A minibinder against a bacterial SnoaL-like protein

The target was a bacterial SnoaL-like domain-containing protein, or possibly one domain of it: MSNFDRSTTEGAARYFQNCVRNGDVEGALSCFDAEAVYIPTLGNVVKGTAEIRKGLETLCGMKPNLQAKRSMAFEAGDLASWVDEWTLQATLPDGTALNMKGVSGDILKRQSDGTWVYLVDNPYGAAVLGEAD

The starting binder was a helical design of 70 residues: SKSEKLKEVIKELIEKYKGKKQFVAALKVQLKRANSDKVVVKVLFQLRMALAIYADDPEEVFKEVLRRVN

Structure prediction before any mutation:
């Protein structure tokens, strides 16, 4: 059983990452606002619970070891800019090892019950710009 | 090479899904990235995540992608 304090931005983010590591799709999905925006791949944006669930199910199916290194929160009322340096080790369906890292650019929203959820989940951060050359 | 096989598969996916504009946009991003064997696994991950959104049978499509690249 996790001991994350979801009334803090860091605690909510770590709860989400723990759900993903444990393959807990419904727990992970509970970390998103019903109108949340998610960027599952470069070049794509999805919105809402049904599409986010598809992304989480797929990620959780790869035995994801999602970890955080450094993070910062910039809170403004019930919104927070959340920057998270993450690493991911996972396994593709054929057993191929995947190793990725990135720095997110997220927006968290504090709910009426005092807990934080993702309003925008952008795990690629600035990389969504395509590094225009 | 694996990157050359991957590019061929992505081109086929672009044609197969040409009516799904957002998926094609994501596929074109990955086609540009698939220029060396060093990036193949990361591109495959991106393809699997996109297939989950846009394909009717993403597991079967991705299984074929893996067979073609390996």
């Amino acid at each position: 059983m996790s001991n994350f304090d979801r009334s803090t931005t860091e605690g909510a983010a770590r709860y989400f990452q723990n759900c993903v590591r444990n393959g807990d799709v419904e727990g992970a999905l509970s970390c998103f606002d019903a109108e949340a925006v998610y960027i599952p791949t470069l070049g794509n944006v999805v919105k809402g619970t049904a599409e986010i669930r598809k992304g989480l199910e797929t990620l959780c199916g790869m035995k994801p070891n999602l970890q955080a290194k450094r993070s910062m929160a910039f809170e403004a009322g019930d919104l927070a800019s959340w920057v998270d340096e993450w690493t991911l080790q996972a396994t593709l369906p054929d057993g191929t090892a995947l190793n990725m890292k990135g720095v997110s650019g997220d927006i968290l929203k504090r709910q009426s019950d005092g807990t934080w959820v993702y309003l925008v989940d952008n795990p690629y951060g600035a990389a969504v710009l395509g590094e225009a050359d | 090479s694996k990157s050359e096989k991957l590019k061929e598969v992505i081109k086929e996916l672009i044609e197969k899904y040409k009516g799904k504009k957002q998926f094609v946009a994501a596929l074109k991003v990955q086609l540009k990235r698939a220029n060396s064997d060093k990036v193949v696994v990361k591109v495959l991950f991106q393809l699997r995540m996109a297939l989950a959104i846009y394909a009717d049978d993403p597991e079967e499509v991705f299984k074929e992608v893996l067979r073609r690249v390996n």

The site combined a target helix bearing G55, T58, L59 and M62, strands bearing L92, L98 and M100, and loops around T41 to V46, P93 and Y124. The binder laid its third helix across this surface, flanked by its second and fourth. All structures and effects on binding here are a model's plausible estimates, and none was measured. Each round made substitutions in the incumbent, the best binder so far, and was judged against it.

Round 1 combined Q22→T, in the second helix, with F45→I, in the third. Q22 had grazed the target's G43 to V45, while F45 lay against its L59, M62, L98 and M100. Predicted affinity was far lower. T22 remained peripheral, I45 kept only L98 and M100, and the binder shifted. The shorter, branched side chain probably could not span this hydrophobic patch.

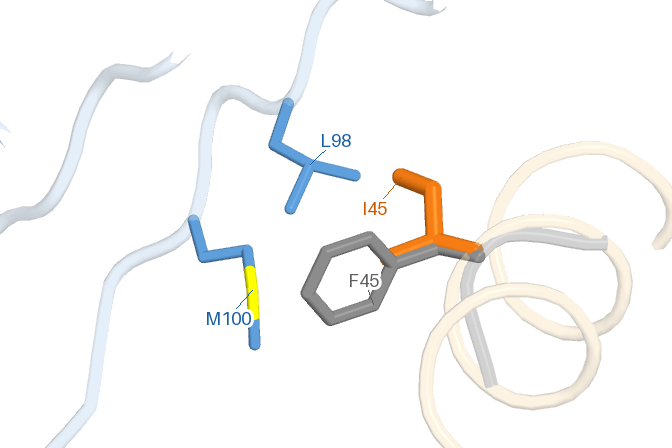
F45→I near target L98 and M100, with the old binder laid onto the new pose; in close-ups the old side chain is gray, the new one orange and the target's residues blue. Only one of the repeated predictions is pictured each time, with dashes for its possible hydrogen bonds; the text goes by what most predictions agree on, which may be fewer bonds.

Round 2 made Q46→K and Y54→F in the third helix. Q46 had touched target T41 and hydrogen-bonded to Y124 and the L42 backbone; Y54 had hydrogen-bonded to target N44. The variant was a poorer predicted binder. K46 gained a salt bridge to D133 and a backbone hydrogen bond with T41, but these apparently did not repay the three original bonds, including the one that phenylalanine, lacking a hydroxyl, could not make.

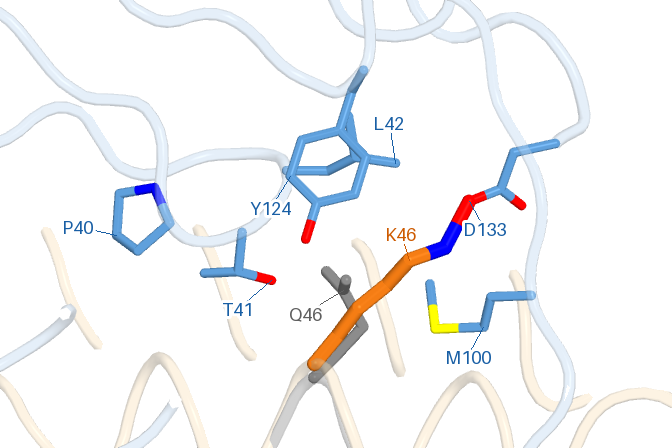
Q46→K beside target T41, L42, Y124 and D133.

In round 3, F62→Y and L66→I altered the fourth helix, where both residues met target P93 and L66 also met D94. The design was predicted to bind worse. Y62 kept P93, but I66 lost it, and the binder's L44 and A52 parted from target L92 and T58. The changes may have disturbed the seating of the neighbouring helix.

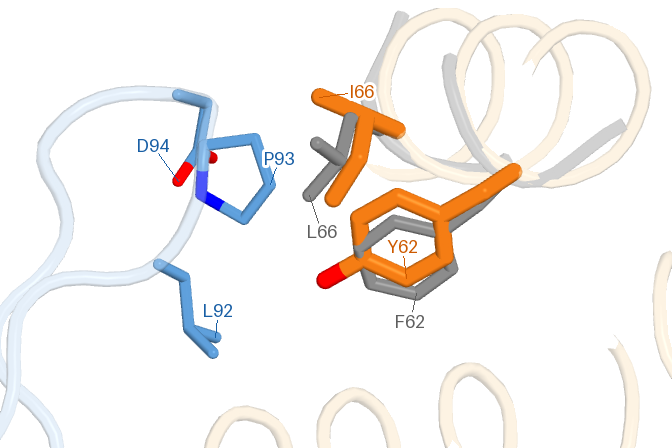
F62→Y and L66→I by target L92, P93 and D94.

Round 4 changed the same two neighbours of the target's P93, through F62→K and L66→H. The predicted loss was large. K62 hydrogen-bonded to target T58 and H66 moved against L92, leaving neither on P93. Proline offers a nonpolar ring, which probably suited the original hydrophobic pair better.

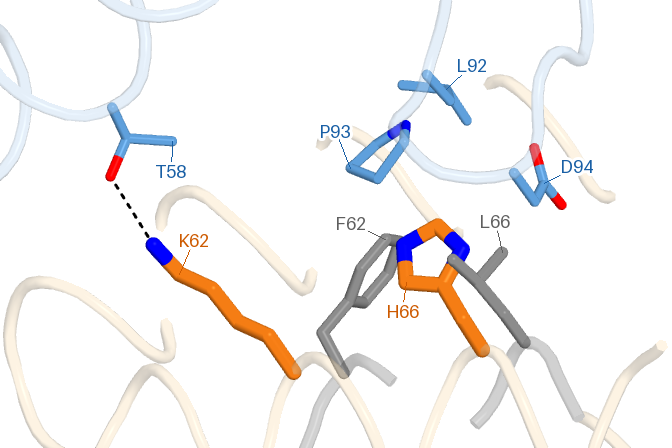
F62→K and L66→H with target T58, L92, P93 and D94.

Round 5 tried F45→Y, on the target's hydrophobic patch, with F62→I, opposite its P93. Predicted affinity was lower. Y45 retained M62, L98 and M100 but not L59, and I62 only brushed the proline. The added hydroxyl may have been hard to accommodate, though the smaller side chain at 62 could also have contributed.

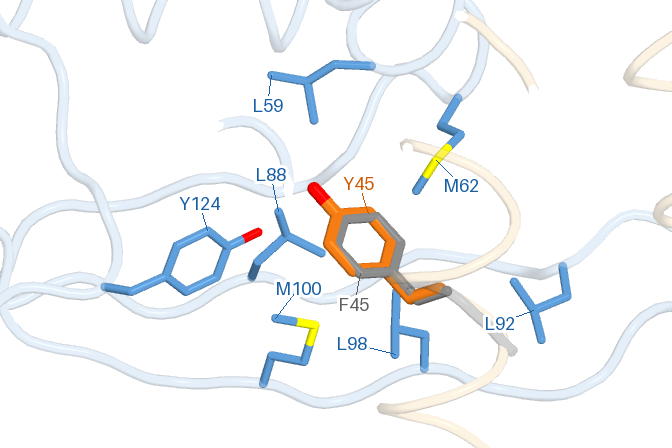
F45→Y among target L59, M62, L98 and M100.

Round 6 paired F45→Y with F62→Y, adding a hydroxyl to the rings facing the target's patch and its P93. This was a poorer predicted binder too. Y62 held the proline, while Y45 again lacked L59. Keeping both rings aromatic was evidently not enough, perhaps because both surroundings were nonpolar.

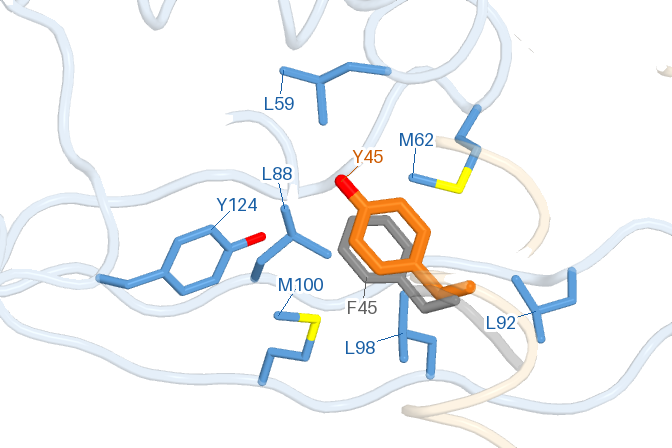
F45→Y with target L59, M62, L88, L92, L98 and M100.

Round 7 made R48→Q and M49→S in the third helix. R48 had rested against target T58 and M62, and M49 against G55, T58 and L59. The result was predicted to bind far worse. Q48 touched T58 and P93, S49 hardly reached the target, and the binder's F45 lost L59. Shortening both side chains probably left the target helix poorly covered.

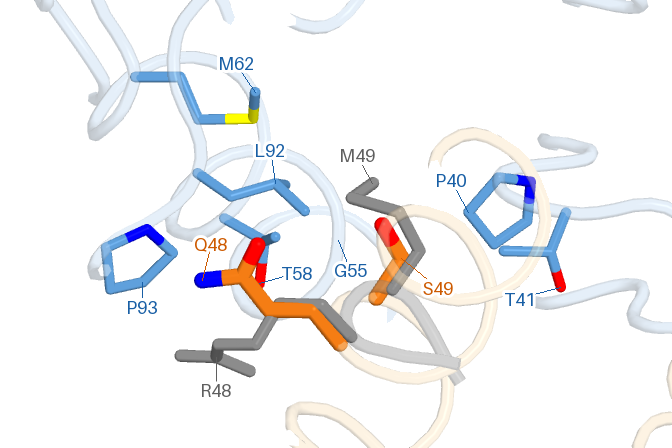
R48→Q and M49→S near target G55, T58, M62 and P93.

Round 8 introduced Q22→R, at the fringe of the target's G43 to V45 loop, and R48→Y, over its T58 and M62. This brought a predicted gain, and the design became the incumbent. R22 hydrogen-bonded to the target's V45 backbone and formed a salt bridge with E51, while Y48 added P93 to the old contacts. Arginine's reach and charge, and tyrosine's broad face, were both plausible causes; their shares could not be separated.

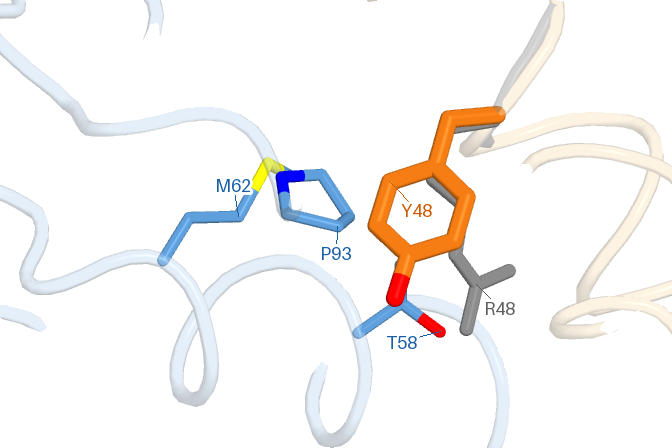
R48→Y against target T58, M62 and P93.

Round 9 tested A25→R in the second helix and E59→Y in the fourth. A25 had skimmed target G43, and E59 had no lasting partner on the target. Predicted affinity was essentially unchanged, so the incumbent stayed. R25 still only skimmed G43, and Y59 reached P93. Extra contact at the rim seemed to add little.

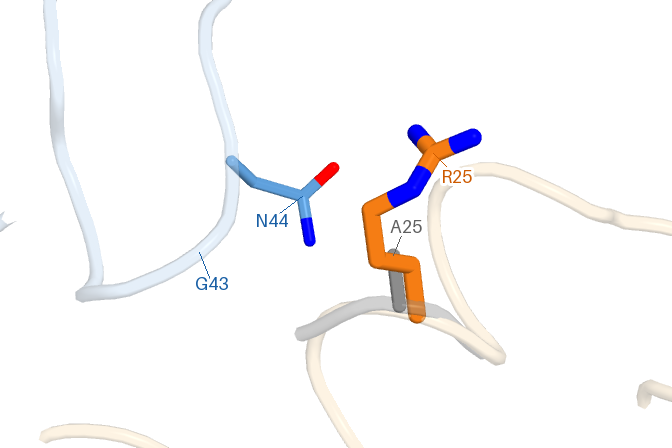
A25→R near target G43 and N44.

Round 10 made R22→Y and F45→K. R22 had bonded to target V45 and E51, and F45 had covered the hydrophobic patch, now including L92. The variant was a far poorer predicted binder. The model could not place it reliably, so its contacts were uncertain. Putting a charge among leucines and methionines while removing a salt bridge was a likely explanation.

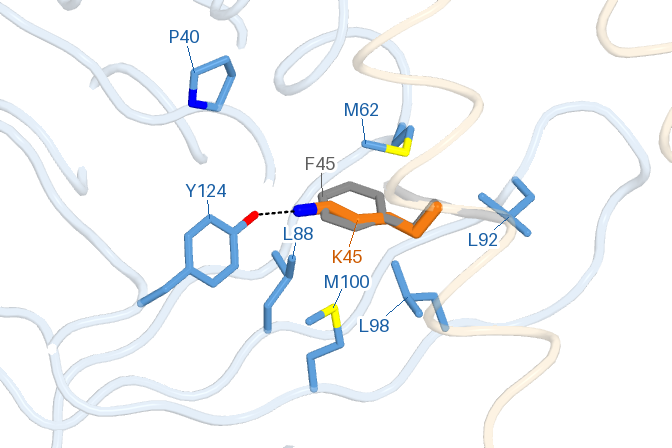
F45→K with target M62, L88, L92, L98 and M100.

In round 11, A26→V changed a residue lightly touching the target's T41 to N44 loop, and K42→E changed one lying against target M100. There was no clear predicted gain or loss, and neither was kept. V26 settled against N44 and E42 still met M100, suggesting that this contact depended little on the sign of the charge.

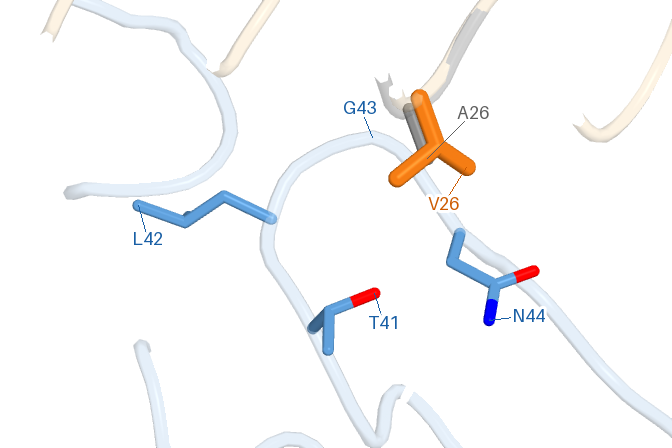
A26→V beside the target loop from T41 to N44.

Round 12 repeated A26→V beside that loop, with L44→Y at a third-helix contact with target L92. Predicted affinity fell. V26 again met target N44 and Y44 kept L92, but the binder's F45 lost L92 and its N70 lost a hydrogen bond to target D94. Since V26 had been tolerated with another partner, the bulkier tyrosine was the likelier cause.

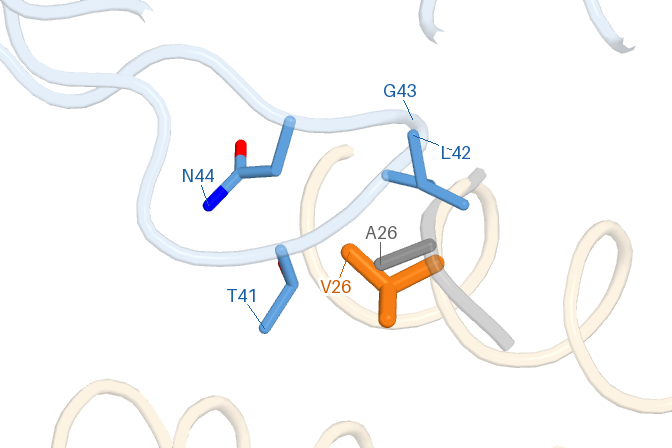
A26→V with target T41, L42, G43 and N44.

Round 13 combined R22→Y with F45→Y, replacing the partner of target V45 and E51 and the ring on the hydrophobic patch. The outcome was a predicted loss. Y22 merely grazed target N44, and Y45 missed L59 and L92. The loss was smaller than in round 10, which differed only at 45, suggesting that the patch tolerated a hydroxylated ring better than a charge.

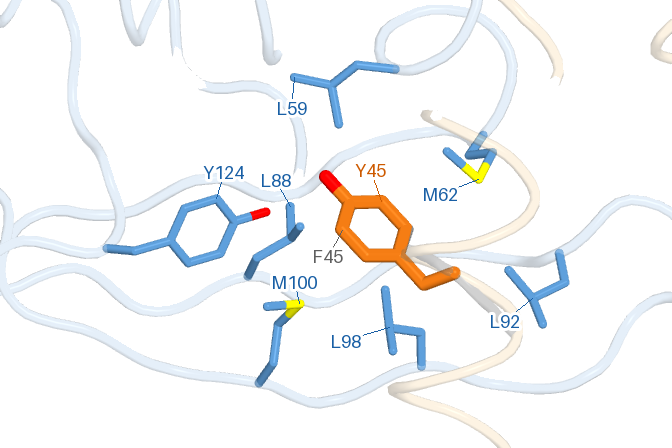
F45→Y near target L59, M62, L92, L98 and M100.

Round 14 made Q46→H and A52→G. Q46 had touched target T41 and bonded to Y124 and the L42 backbone; A52 had rested on target T58. The design was predicted to bind better and became the incumbent. H46 kept the L42 bond, exchanged the Y124 bond for one to D133, and nestled against T41, L42 and Y124. G52 hardly met the target. A compact polar ring probably suited the recess, although removing the methyl at 52 may also have helped the helices settle.

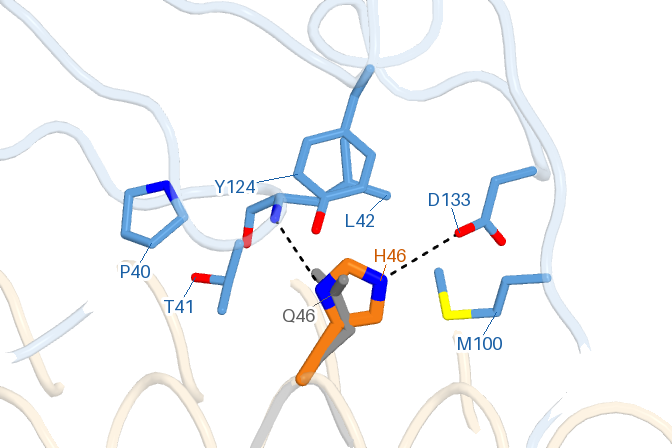
Q46→H among target T41, L42, Y124 and D133.

Round 15 tried F45→Q and Y48→M. F45 had spanned target L59, M62, L88, L98 and M100, and Y48 had covered T58, M62 and P93. Predicted affinity dropped sharply. Q45 retained only L98 and M100, while M48 exchanged P93 for L92. As with the other replacements at 45, poorer coverage of the patch probably contributed, here alongside the removal of a second ring.

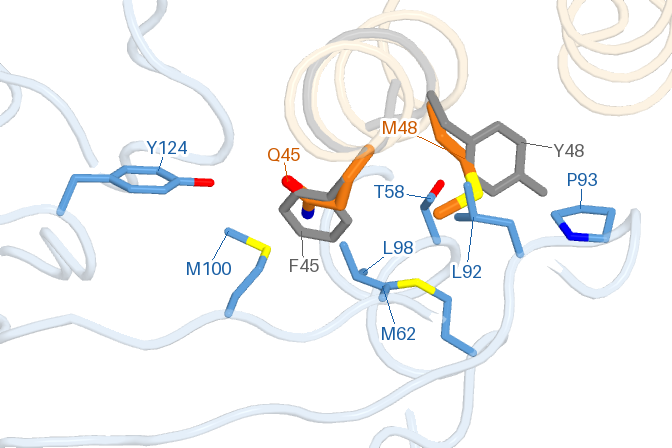
F45→Q and Y48→M with target T58, M62, L92, P93, L98 and M100.

Round 16 made G52→D, at a faint contact with target K54 and T58, and Y54→A, at the hydrogen bond to target N44. The variant was a poorer predicted binder. D52 hydrogen-bonded to T58, but A54 no longer engaged the target. As in round 2, a new polar contact apparently failed to offset losses that included the N44 bond.

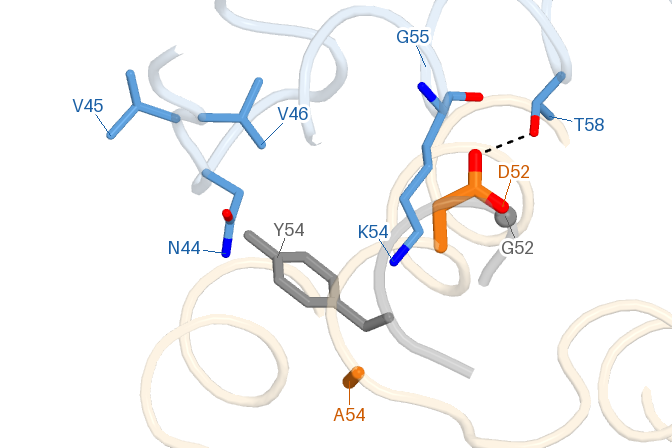
G52→D and Y54→A near target N44, K54 and T58.

The best design was that of round 14, carrying Q22→R, Q46→H, R48→Y and A52→G. It was a far better predicted binder than the start, with a confidently modelled interface: SKSEKLKEVIKELIEKYKGKKRFVAALKVQLKRANSDKVVVKVLFHLYMALGIYADDPEEVFKEVLRRVN

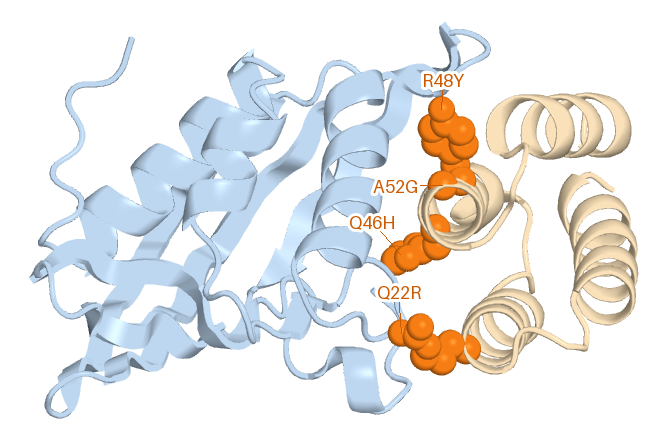
The final complex, with the target pale blue, the binder pale orange and side chains that differ from the start as orange spheres.

For this target, the predictions favored a hydrophobic centre: phenylalanine at binder position 45 across target L59, M62, L88, L98 and M100, with methionine at 49 and tyrosine at 48 along the target helix. Around it they favored arginine at 22 for target E51 and V45, histidine at 46 for L42 and D133, and tyrosine at 54 for N44. Leucine at 44 and 66, phenylalanine at 62 and a very small residue at 52 completed the preferred surface.

The changes to avoid were smaller, polar or charged residues at 45, shortening 48 and 49 together, polar replacements facing target P93 at 62 and 66, and removing the hydroxyl at 54. Because substitutions always came in pairs, each single-position preference remained an inference.